Nanobody variants against a bacterial DeoR-type helix-turn-helix protein

The starting design is a 120-residue nanobody (VHH) modelled on a bacterial HTH DeoR-type domain-containing protein. All structures and binding effects here are computed, not measured.

Target sequence: MDMTVWLEYFVEGLTAQLAEVRERGEQAIRRDMLVKEHMLSDRQARALAHILEHGSLTIKDFEGLCPDVNRRSLQRDLKTMVDLGLIVTEGETHQLCYRLAEGN

Starting nanobody: DVQLVESGGGLVQPGGSLRLSCAASGDISSFNEMGWYRQAPGKQRELVATINSRGNTDYADSVKGRFTISRDNAKNTVYLQMNSLRPEDTAVYYCNAALYDDYVYDTDYWGQGTLVTVSS

The predicted pose of the binder on its target:
């Protein structure tokens, strides 16, 4: 195997890993800033982290994050986040979910 | 066809107590969650207290420590014990029973409401 080709392949792999670490760090900082700015509760911060990582959140996802909390309480948490302009509802047909509002 | 009938409302002085009852026409253990909501004139209906099928409870901050939700499955009845009542608790109180859906909207059943007036 040509050593040059192997080294280029290795460097490309390392560069992709470093970019991923940087992206996760920037996302964590953004999350922490939004939590502080809106004075989010621990439950709401978990919901935000899920949305930032996965793109969206359903009520079933939120129940999985907070298994001891009543659905109505979790729905109220999400309504507060919608009223703050932090997240929006999406999916009127087969999937009701929440995603990050534009500008955040 | 689920019917919910609230009772126990009335006029009470500040600092007083009332106990609301919500009798259901069906087995309340089949609902995912039951609760009490209230609506004051000119305001939106707001959640007061909830109890789920596992017995977990939660309360609005404005009533925490003063109100207690409970249920009796044998009597198909949910209760709201309201202590240390304040004028701002004046509202029509509604019983709610919910069947949850993960992909569409939850199904809600509502009573007709019972008036609570807290005034000297």
């Amino acid at each position: 195997m040509d050593m040059t080709v192997w080294l280029e392949y290795f460097v490309e792999g390392l560069t992709a890993q470093l970019a991923e670490v940087r992206e996760r760090g920037e996302q964590a900082i953004r999350r922490d800033m939004l939590v502080k700015e809106h004075m989010l509760s621990d439950r709401q911060a978990r919901a935000l982290a899920h949305i930032l990582e996965h793109g969206s959140l359903t009520i079933k996802d939120f129940e999985g994050l907070c298994p001891d909390v009543n659905r109505r309480s979790l729905q109220r948490d999400l309504k507060t986040m919608v009223d703050l302009g932090l997240i929006v509802t999406e999916g009127e047909t087969h999937q009701l979910c929440y995603r990050l509002a534009e500008g955040n | 066809d689920v019917q919910l009938v609230e009772s126990g409302g009335g006029l009470v002085q500040p600092g007083g107590s009332l106990r609301l009852s919500c009798a259901a026409s069906g087995d309340i253990s089949s609902f995912n969650e039951m609760g009490w909501y209230r609506q004051a004139p000119g305001k939106q209906r707001e959640l007061v207290a909830t109890i789920n099928s596992r017995g977990n409870t939660d309360y609005a901050d404005s009533v925490k420590g003063r109100f207690t939700i409970s249920r009796d499955n044998a009597k198909n009845t949910v209760y709201l014990q309201m202590n240390s009542l304040r004028p701002e608790d004046t509202a029509v109180y509604y019983c709610n029973a919910a069947l949850y859906d993960d992909y569409v909207y939850d199904t809600d059943y509502w009573g007709q409401g019972t008036l609570v007036t807290v005034s000297s």

Numbering is sequential along each chain rather than by an antibody scheme. The nanobody sits over the target's Asn70 and the arginine-rich helix that follows. Its Glu33, in CDR1, hydrogen-bonds to Asn70 and the backbone of Arg71 and Arg72. In CDR2, Thr50, Asn52 and Asn56 also bond to Asn70, while Asp58 reaches Ser73 and Arg76. Framework residues Tyr37 and Leu47 meet Arg72. In CDR3, Tyr100 lies against Arg71, Tyr105 rests on Leu96, and Asp102, Asp106 and Asp108 form salt bridges among the target's Lys60, Arg71 and Arg72.

Every mutation is in the binder and is made on the current lead, initially the starting design.

Variant 1. The Glu33Val/Asp108Leu form is predicted to grip the target far less tightly. The model cannot place it reliably. Hydrophobic side chains can replace neither Glu33's hydrogen bonds nor Asp108's salt bridge to the target's Arg72, and either loss could be responsible.

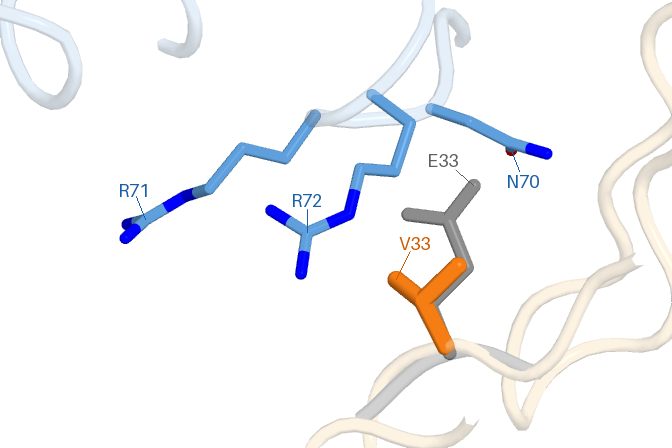
Glu33Val laid onto the earlier pose near target Asn70, Arg71 and Arg72, with the old side chain gray, the new one orange and target residues blue. Here and below, any dashes link polar atoms that lie close in one sampled model; the text follows the consensus of the predictions, so the two can differ.

Variant 2. Glu33Ala/Ala98Arg/Asp106Ile appears strongly unfavorable to predicted binding. Again no dependable pose emerges. Asp106 had paired with the target's Arg71 and Arg72 and bonded to Gln75, while Ala98 only grazed Arg72. Removing two acids and adding an arginine plausibly spoils the charge match.

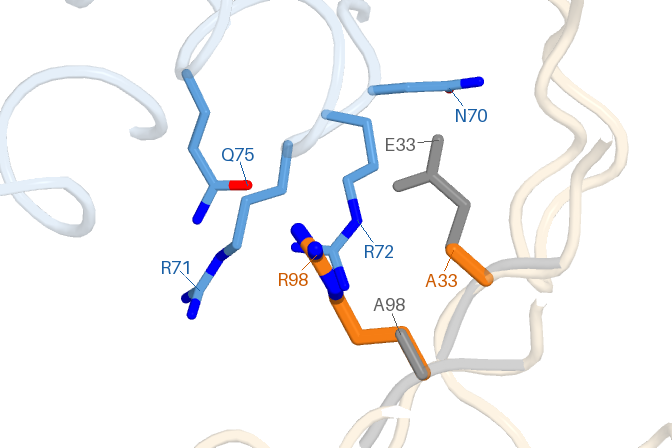
Glu33Ala and Ala98Arg laid onto the earlier pose near target Asn70, Arg71, Arg72 and Gln75.

Variant 3. Asp101Asn/Val104Asp/Tyr105Glu is expected to perform on par with the current lead, which stays. Asn101 keeps the bond to the target's Arg71, a backbone contact that needs no charge. Asp104 gains contacts with Ile59, Leu96 and Gln75, and Glu105 trades Leu96 for Thr93 and His94. These gains may be offset elsewhere, as the binder loses Glu33's bonds to the target backbone and Asp102's bridge to Arg71.

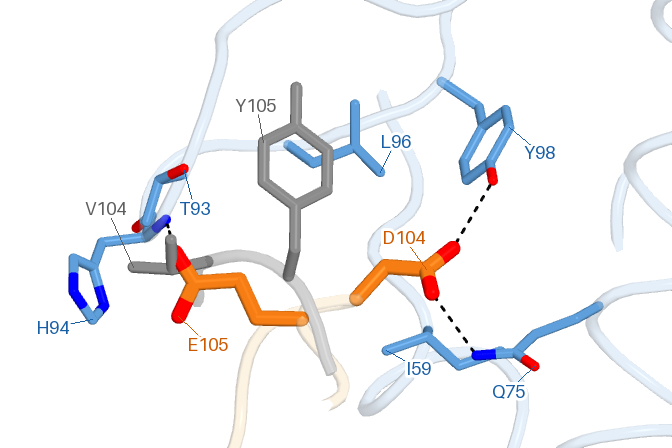
Val104Asp and Tyr105Glu near target Ile59, Gln75, Thr93, His94 and Leu96, with the old binder laid onto the new pose.

Variant 4. For Asn56Ser/Thr57Ser, the prediction is essentially unchanged affinity, and the pair is not kept. Ser56 preserves the backbone bond to the target's Asn70, and position 57 remains peripheral. The binder's Asp58 gains contact with Asn70 but loses Arg76, while Glu33 and Tyr37 each drop a hydrogen bond.

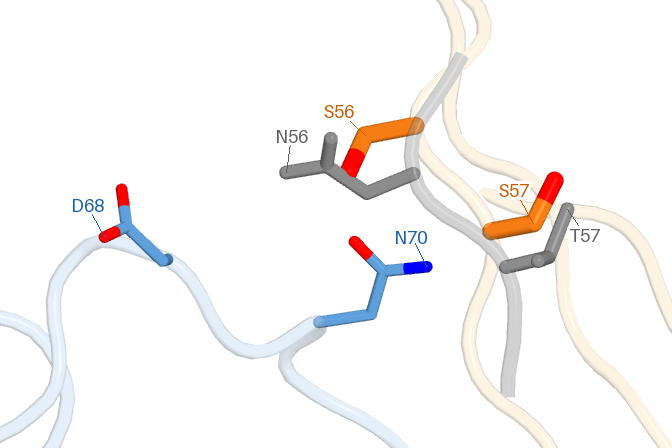
Asn56Ser and Thr57Ser beside target Asp68 and Asn70.

Variant 5. The modelled effect of Thr50Glu/Tyr103Ile on binding is neutral, so the lead stands. Glu50 still bonds to the target's Asn70 and adds Ser73 and a salt bridge to Arg76. Ile103, like the tyrosine, makes only glancing contact. The binder's Arg54 picks up Asp68, but Glu33 and Asn56 lose bonds to Asn70, suggesting an even exchange.

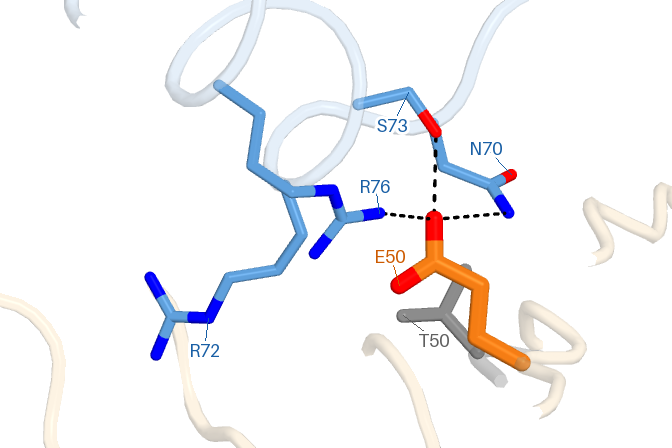
Thr50Glu among target Asn70, Arg72, Ser73 and Arg76.

Variant 6. The Tyr103Phe/Tyr105His form is predicted to hold the target more tightly and becomes the current lead. Where Tyr103 only brushed the target, Phe103 makes a backbone-to-backbone hydrogen bond with Leu96. His105 largely gives up the tyrosine's packing on Leu96, and the Glu33–Asn70 bond and Asp58–Arg76 bridge disappear. Better seating of the CDR3 backbone may explain the gain, though neither mutation is isolated.

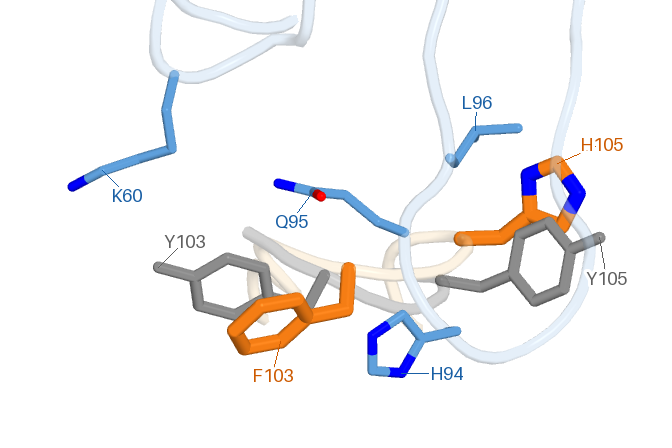
Tyr103Phe and Tyr105His near target Lys60, His94, Gln95 and Leu96.

Variant 7. Asp102Trp/Asp106Glu, placed in the current lead, seems highly unfavorable to computed binding. Its pose is uncertain. Tryptophan cannot reproduce Asp102's salt bridges to the target's Lys60 and Arg71. Glu106 keeps its charge, but the extra length may fit poorly among Arg71, Arg72 and Gln75.

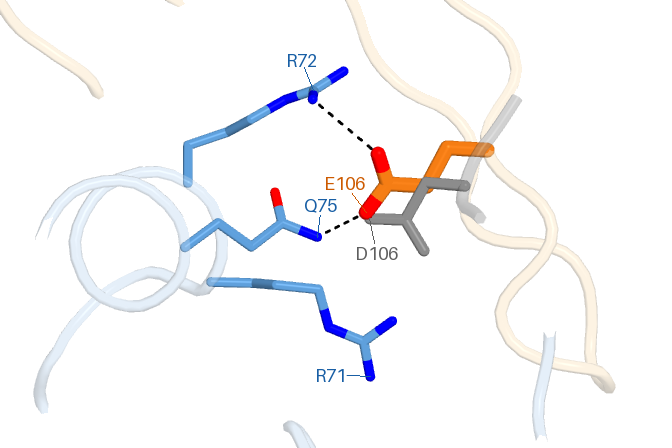
Asp106Glu beside target Arg71, Arg72 and Gln75.

Variant 8. Val104Ile/Asp106Phe is predicted to perform much worse than the current lead. No convincing complex forms in the model. Isoleucine only modestly enlarges a valine that rested on the target's Thr93, so the likelier cause is exchanging Asp106's salt bridges for a bulky, uncharged ring.

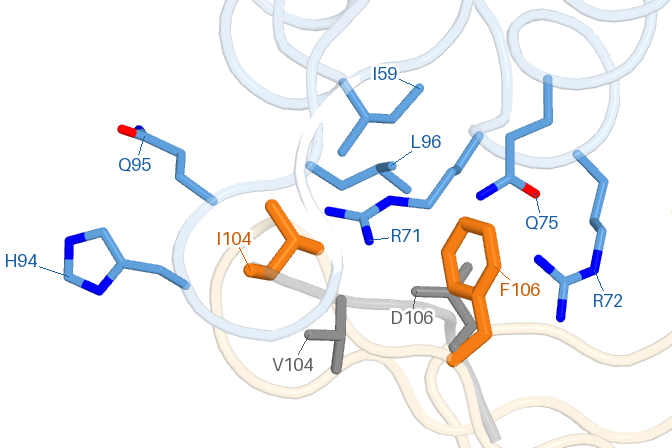
Asp106Phe and Val104Ile laid onto the earlier pose near target Ile59, Arg71, Arg72, Gln75 and Leu96.

Variant 9. For Tyr100Asp/Asp106Asn, the predicted outcome is a large loss of affinity. Asp100 gives up the ring's packing on the target's Arg71 and only skims Arg72. Asn106, similar to aspartate in shape but neutral, finds no lasting partner. The binder shifts, with Glu33 leaving the target backbone to pair with Arg72 and Arg76. An acid at 100 apparently cannot stand in for one at 106.

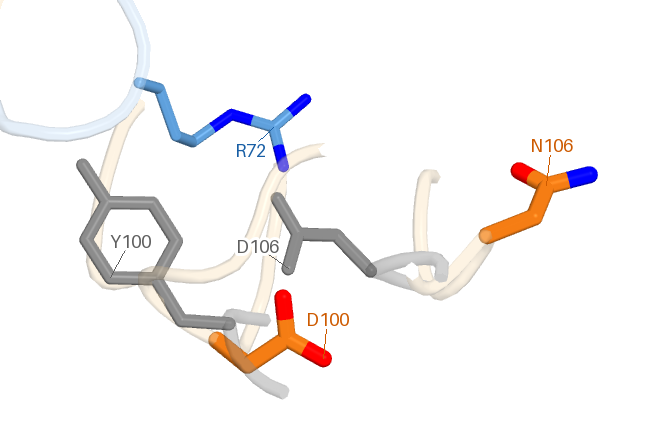
Asp106Asn and Tyr100Asp near target Arg72, with the old binder laid onto the new pose.

Variant 10. The computed effect of Asn96Gly/Tyr100Phe/Asp102Glu on binding is a steep reduction. The model settles on no reliable pose. Phe100 retains the ring that faced the target's Arg71. Glycine might loosen the base of CDR3, where Asn96 scarcely reached Arg72, or the longer Glu102 might misplace the charge that served Lys60 and Arg71.

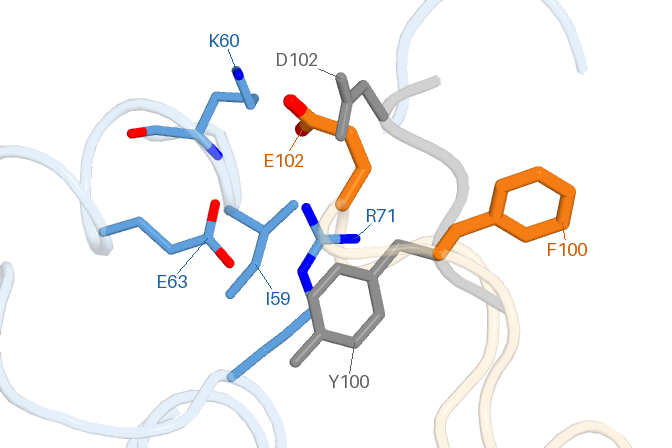
Asp102Glu and Tyr100Phe laid onto the earlier pose near target Ile59, Lys60, Glu63 and Arg71.

Variant 11. The Asn56Ser/Asp58Tyr form is expected to grip far more weakly. It cannot be positioned with confidence. Ser56 was tolerated in variant 4, so suspicion falls on Tyr58, a large ring replacing the small acid that bonded to the target's Ser73.

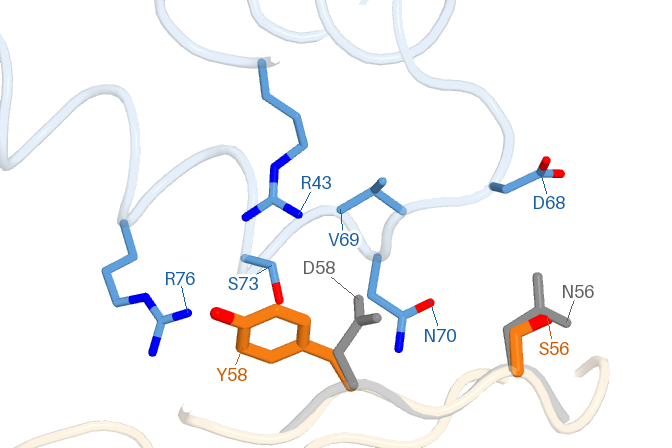
Asp58Tyr and Asn56Ser laid onto the earlier pose near target Asp68, Val69, Asn70, Ser73 and Arg76.

Variant 12. Tyr100Phe/Val104Gly appears favorable to predicted binding and is carried forward as the current lead. Phe100 still lies against the target's Arg71, so that contact needs no hydroxyl. Gly104 gives up the valine's packing on Thr93, while the binder's Phe103 gains packing on Gln95. Glycine may let the loop settle closer, although Asp102 loses its Arg71 bridge and its packing on Lys60.

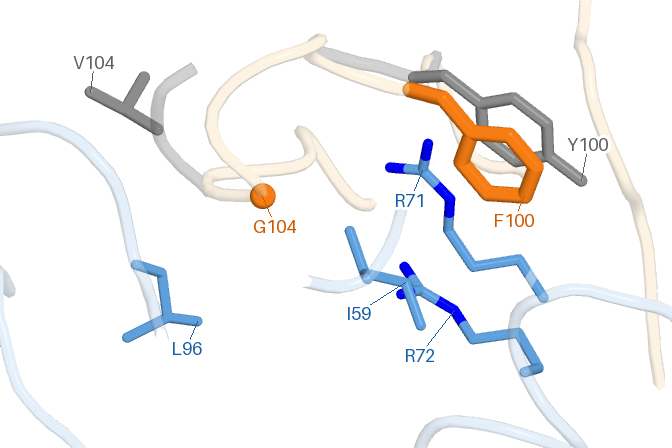
Val104Gly and Tyr100Phe near target Ile59, Arg71, Arg72 and Leu96, with the old binder laid onto the new pose.

Variant 13. Asn56Ser/Phe100Pro is modelled as performing far below the current lead. No trustworthy pose results. Proline removes the ring from the target's Arg71 and constrains the CDR3 backbone. Serine may also cost more than it did earlier, since Asn56 now makes additional bonds to Asn70 and the backbone of Asp68.

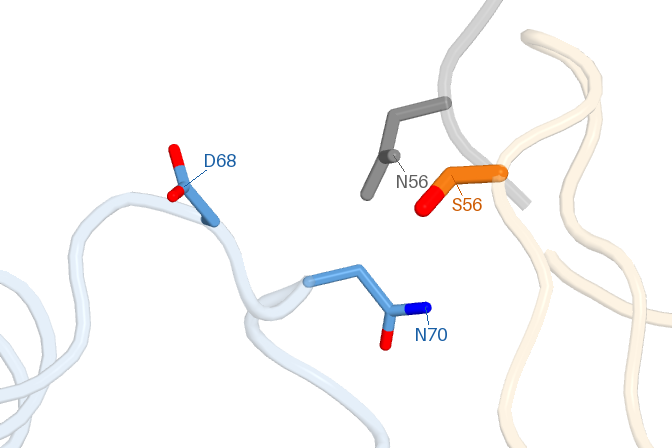
Asn56Ser beside target Asp68 and Asn70.

Variant 14. For Thr57Val/Asp58Leu/Asp102Asn, the prediction is a sharp fall in affinity. The binder's placement is again unresolved. Thr57 had little contact to lose, but leucine cannot make Asp58's hydrogen bonds to the target's Ser73 and the backbone of Asn70. Asn102 also lacks the charge that paired with Lys60.

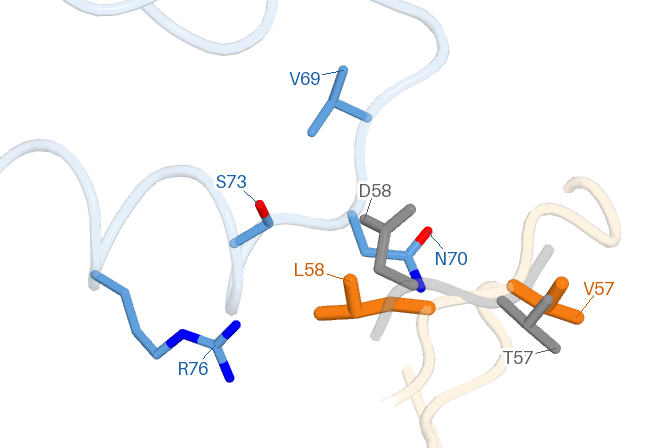
Asp58Leu and Thr57Val near target Val69, Asn70, Ser73 and Arg76.

Variant 15. The predicted effect of Asp58Glu/Phe100Met on binding is a large reduction. Yet Glu58 keeps the bonds to the target's Asn70 and Ser73, Met100 lies against both Arg71 and Arg72, and further contacts appear elsewhere. The contacts do not explain this result.

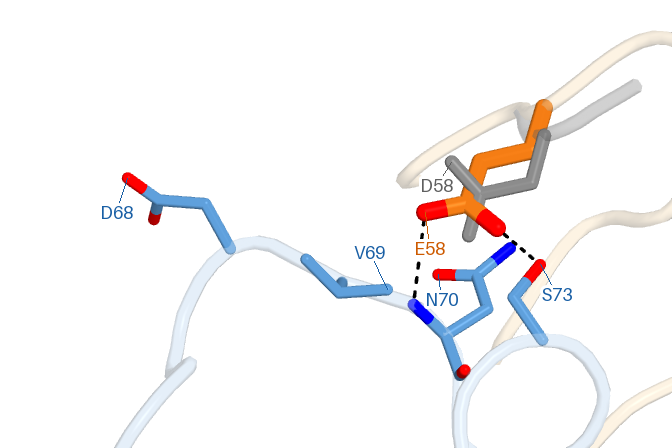
Asp58Glu among target Asp68, Val69, Asn70 and Ser73.

Variant 16. The Arg54Ser/Phe100Tyr/Phe103Asn form is predicted to grip more tightly and takes over as the current lead. Neither residue at 54 holds a steady contact, and Tyr100 meets the target's Arg71 as phenylalanine did. Asn103 retains the backbone bonds to Gln95 and Leu96 and adds packing on His94. A smaller polar residue may suit this loop, and dropping an arginine may help near a basic surface, but the contributions cannot be separated.

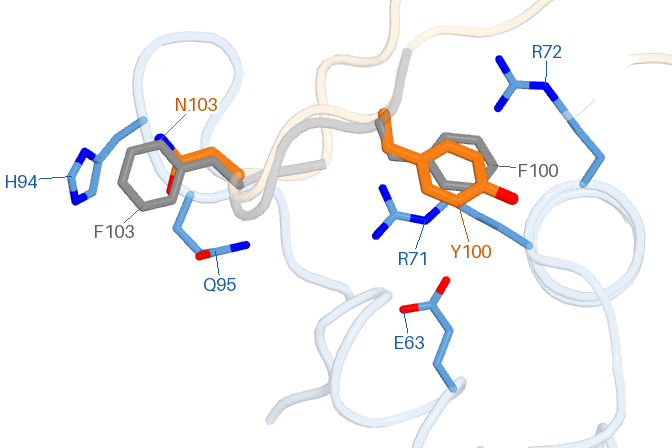
Phe103Asn and Phe100Tyr near target Glu63, Arg71, Arg72, His94 and Gln95.

Variant 17. Gly104Asp/His105Tyr seems unfavorable to modelled binding and is not kept. Asp104 packs on the target's Ile59 and Leu96, which glycine hardly reached. His105 had bonded to the backbone of Gly91 and His94 and rested on Glu92 and Leu96. Tyr105 instead bonds along Gly91 to Thr93 and leaves Leu96, while the binder's Asn103 loses its backbone bond to Gln95. The added bulk may disturb how the two loops meet.

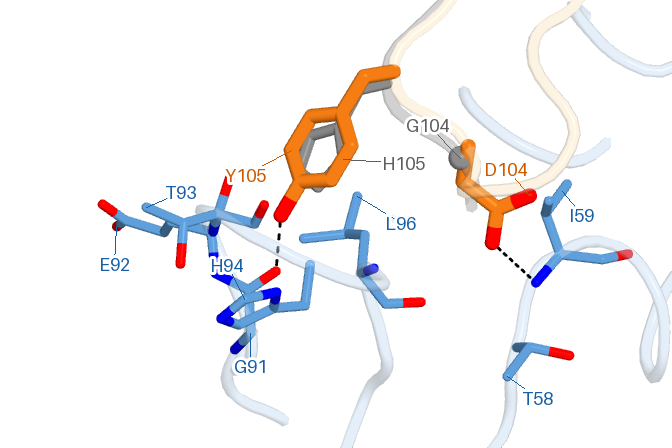
His105Tyr and Gly104Asp near target Ile59, Gly91, Glu92, Thr93, His94 and Leu96.

The best design overall is variant 16, which differs from the start by Arg54Ser/Tyr103Asn/Val104Gly/Tyr105His. It has a confidently modelled interface and is predicted to bind far better than the starting nanobody.

Final sequence: DVQLVESGGGLVQPGGSLRLSCAASGDISSFNEMGWYRQAPGKQRELVATINSSGNTDYADSVKGRFTISRDNAKNTVYLQMNSLRPEDTAVYYCNAALYDDNGHDTDYWGQGTLVTVSS

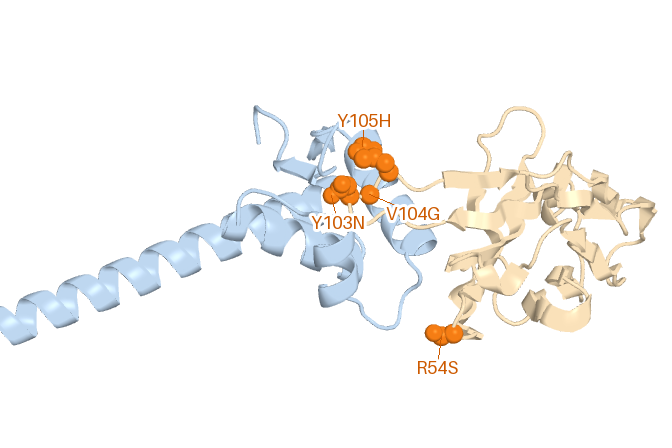
The final complex, with the target pale blue, the binder pale orange and side chains that differ from the start shown as orange spheres.

The predictions favor a binder that meets the target's basic patch with short acids: Asp106 for Arg71, Arg72 and Gln75, Asp108 for Arg72, and Asp102 for Lys60. Around the target's Asn70 and Ser73 they favor hydrogen-bonding side chains, supplied by Glu33, Thr50, Asn52, Asn56 and Asp58. Binder position 100 does best with tyrosine or phenylalanine against Arg71. The predicted gains all involve binder positions 103 to 105, where Asn-Gly-His fits along the target's Gly91 to Leu96 loop with several backbone hydrogen bonds.

The predictions argue against hydrophobic replacements at 33, 58, 102, 106 and 108, and against losing the ring at 100. Even asparagine at 102 or 106, or glutamate at 58, 102 or 106, appears only in variants with large predicted losses. Because every variant combines mutations, these preferences are inferences from the overall pattern rather than isolated effects.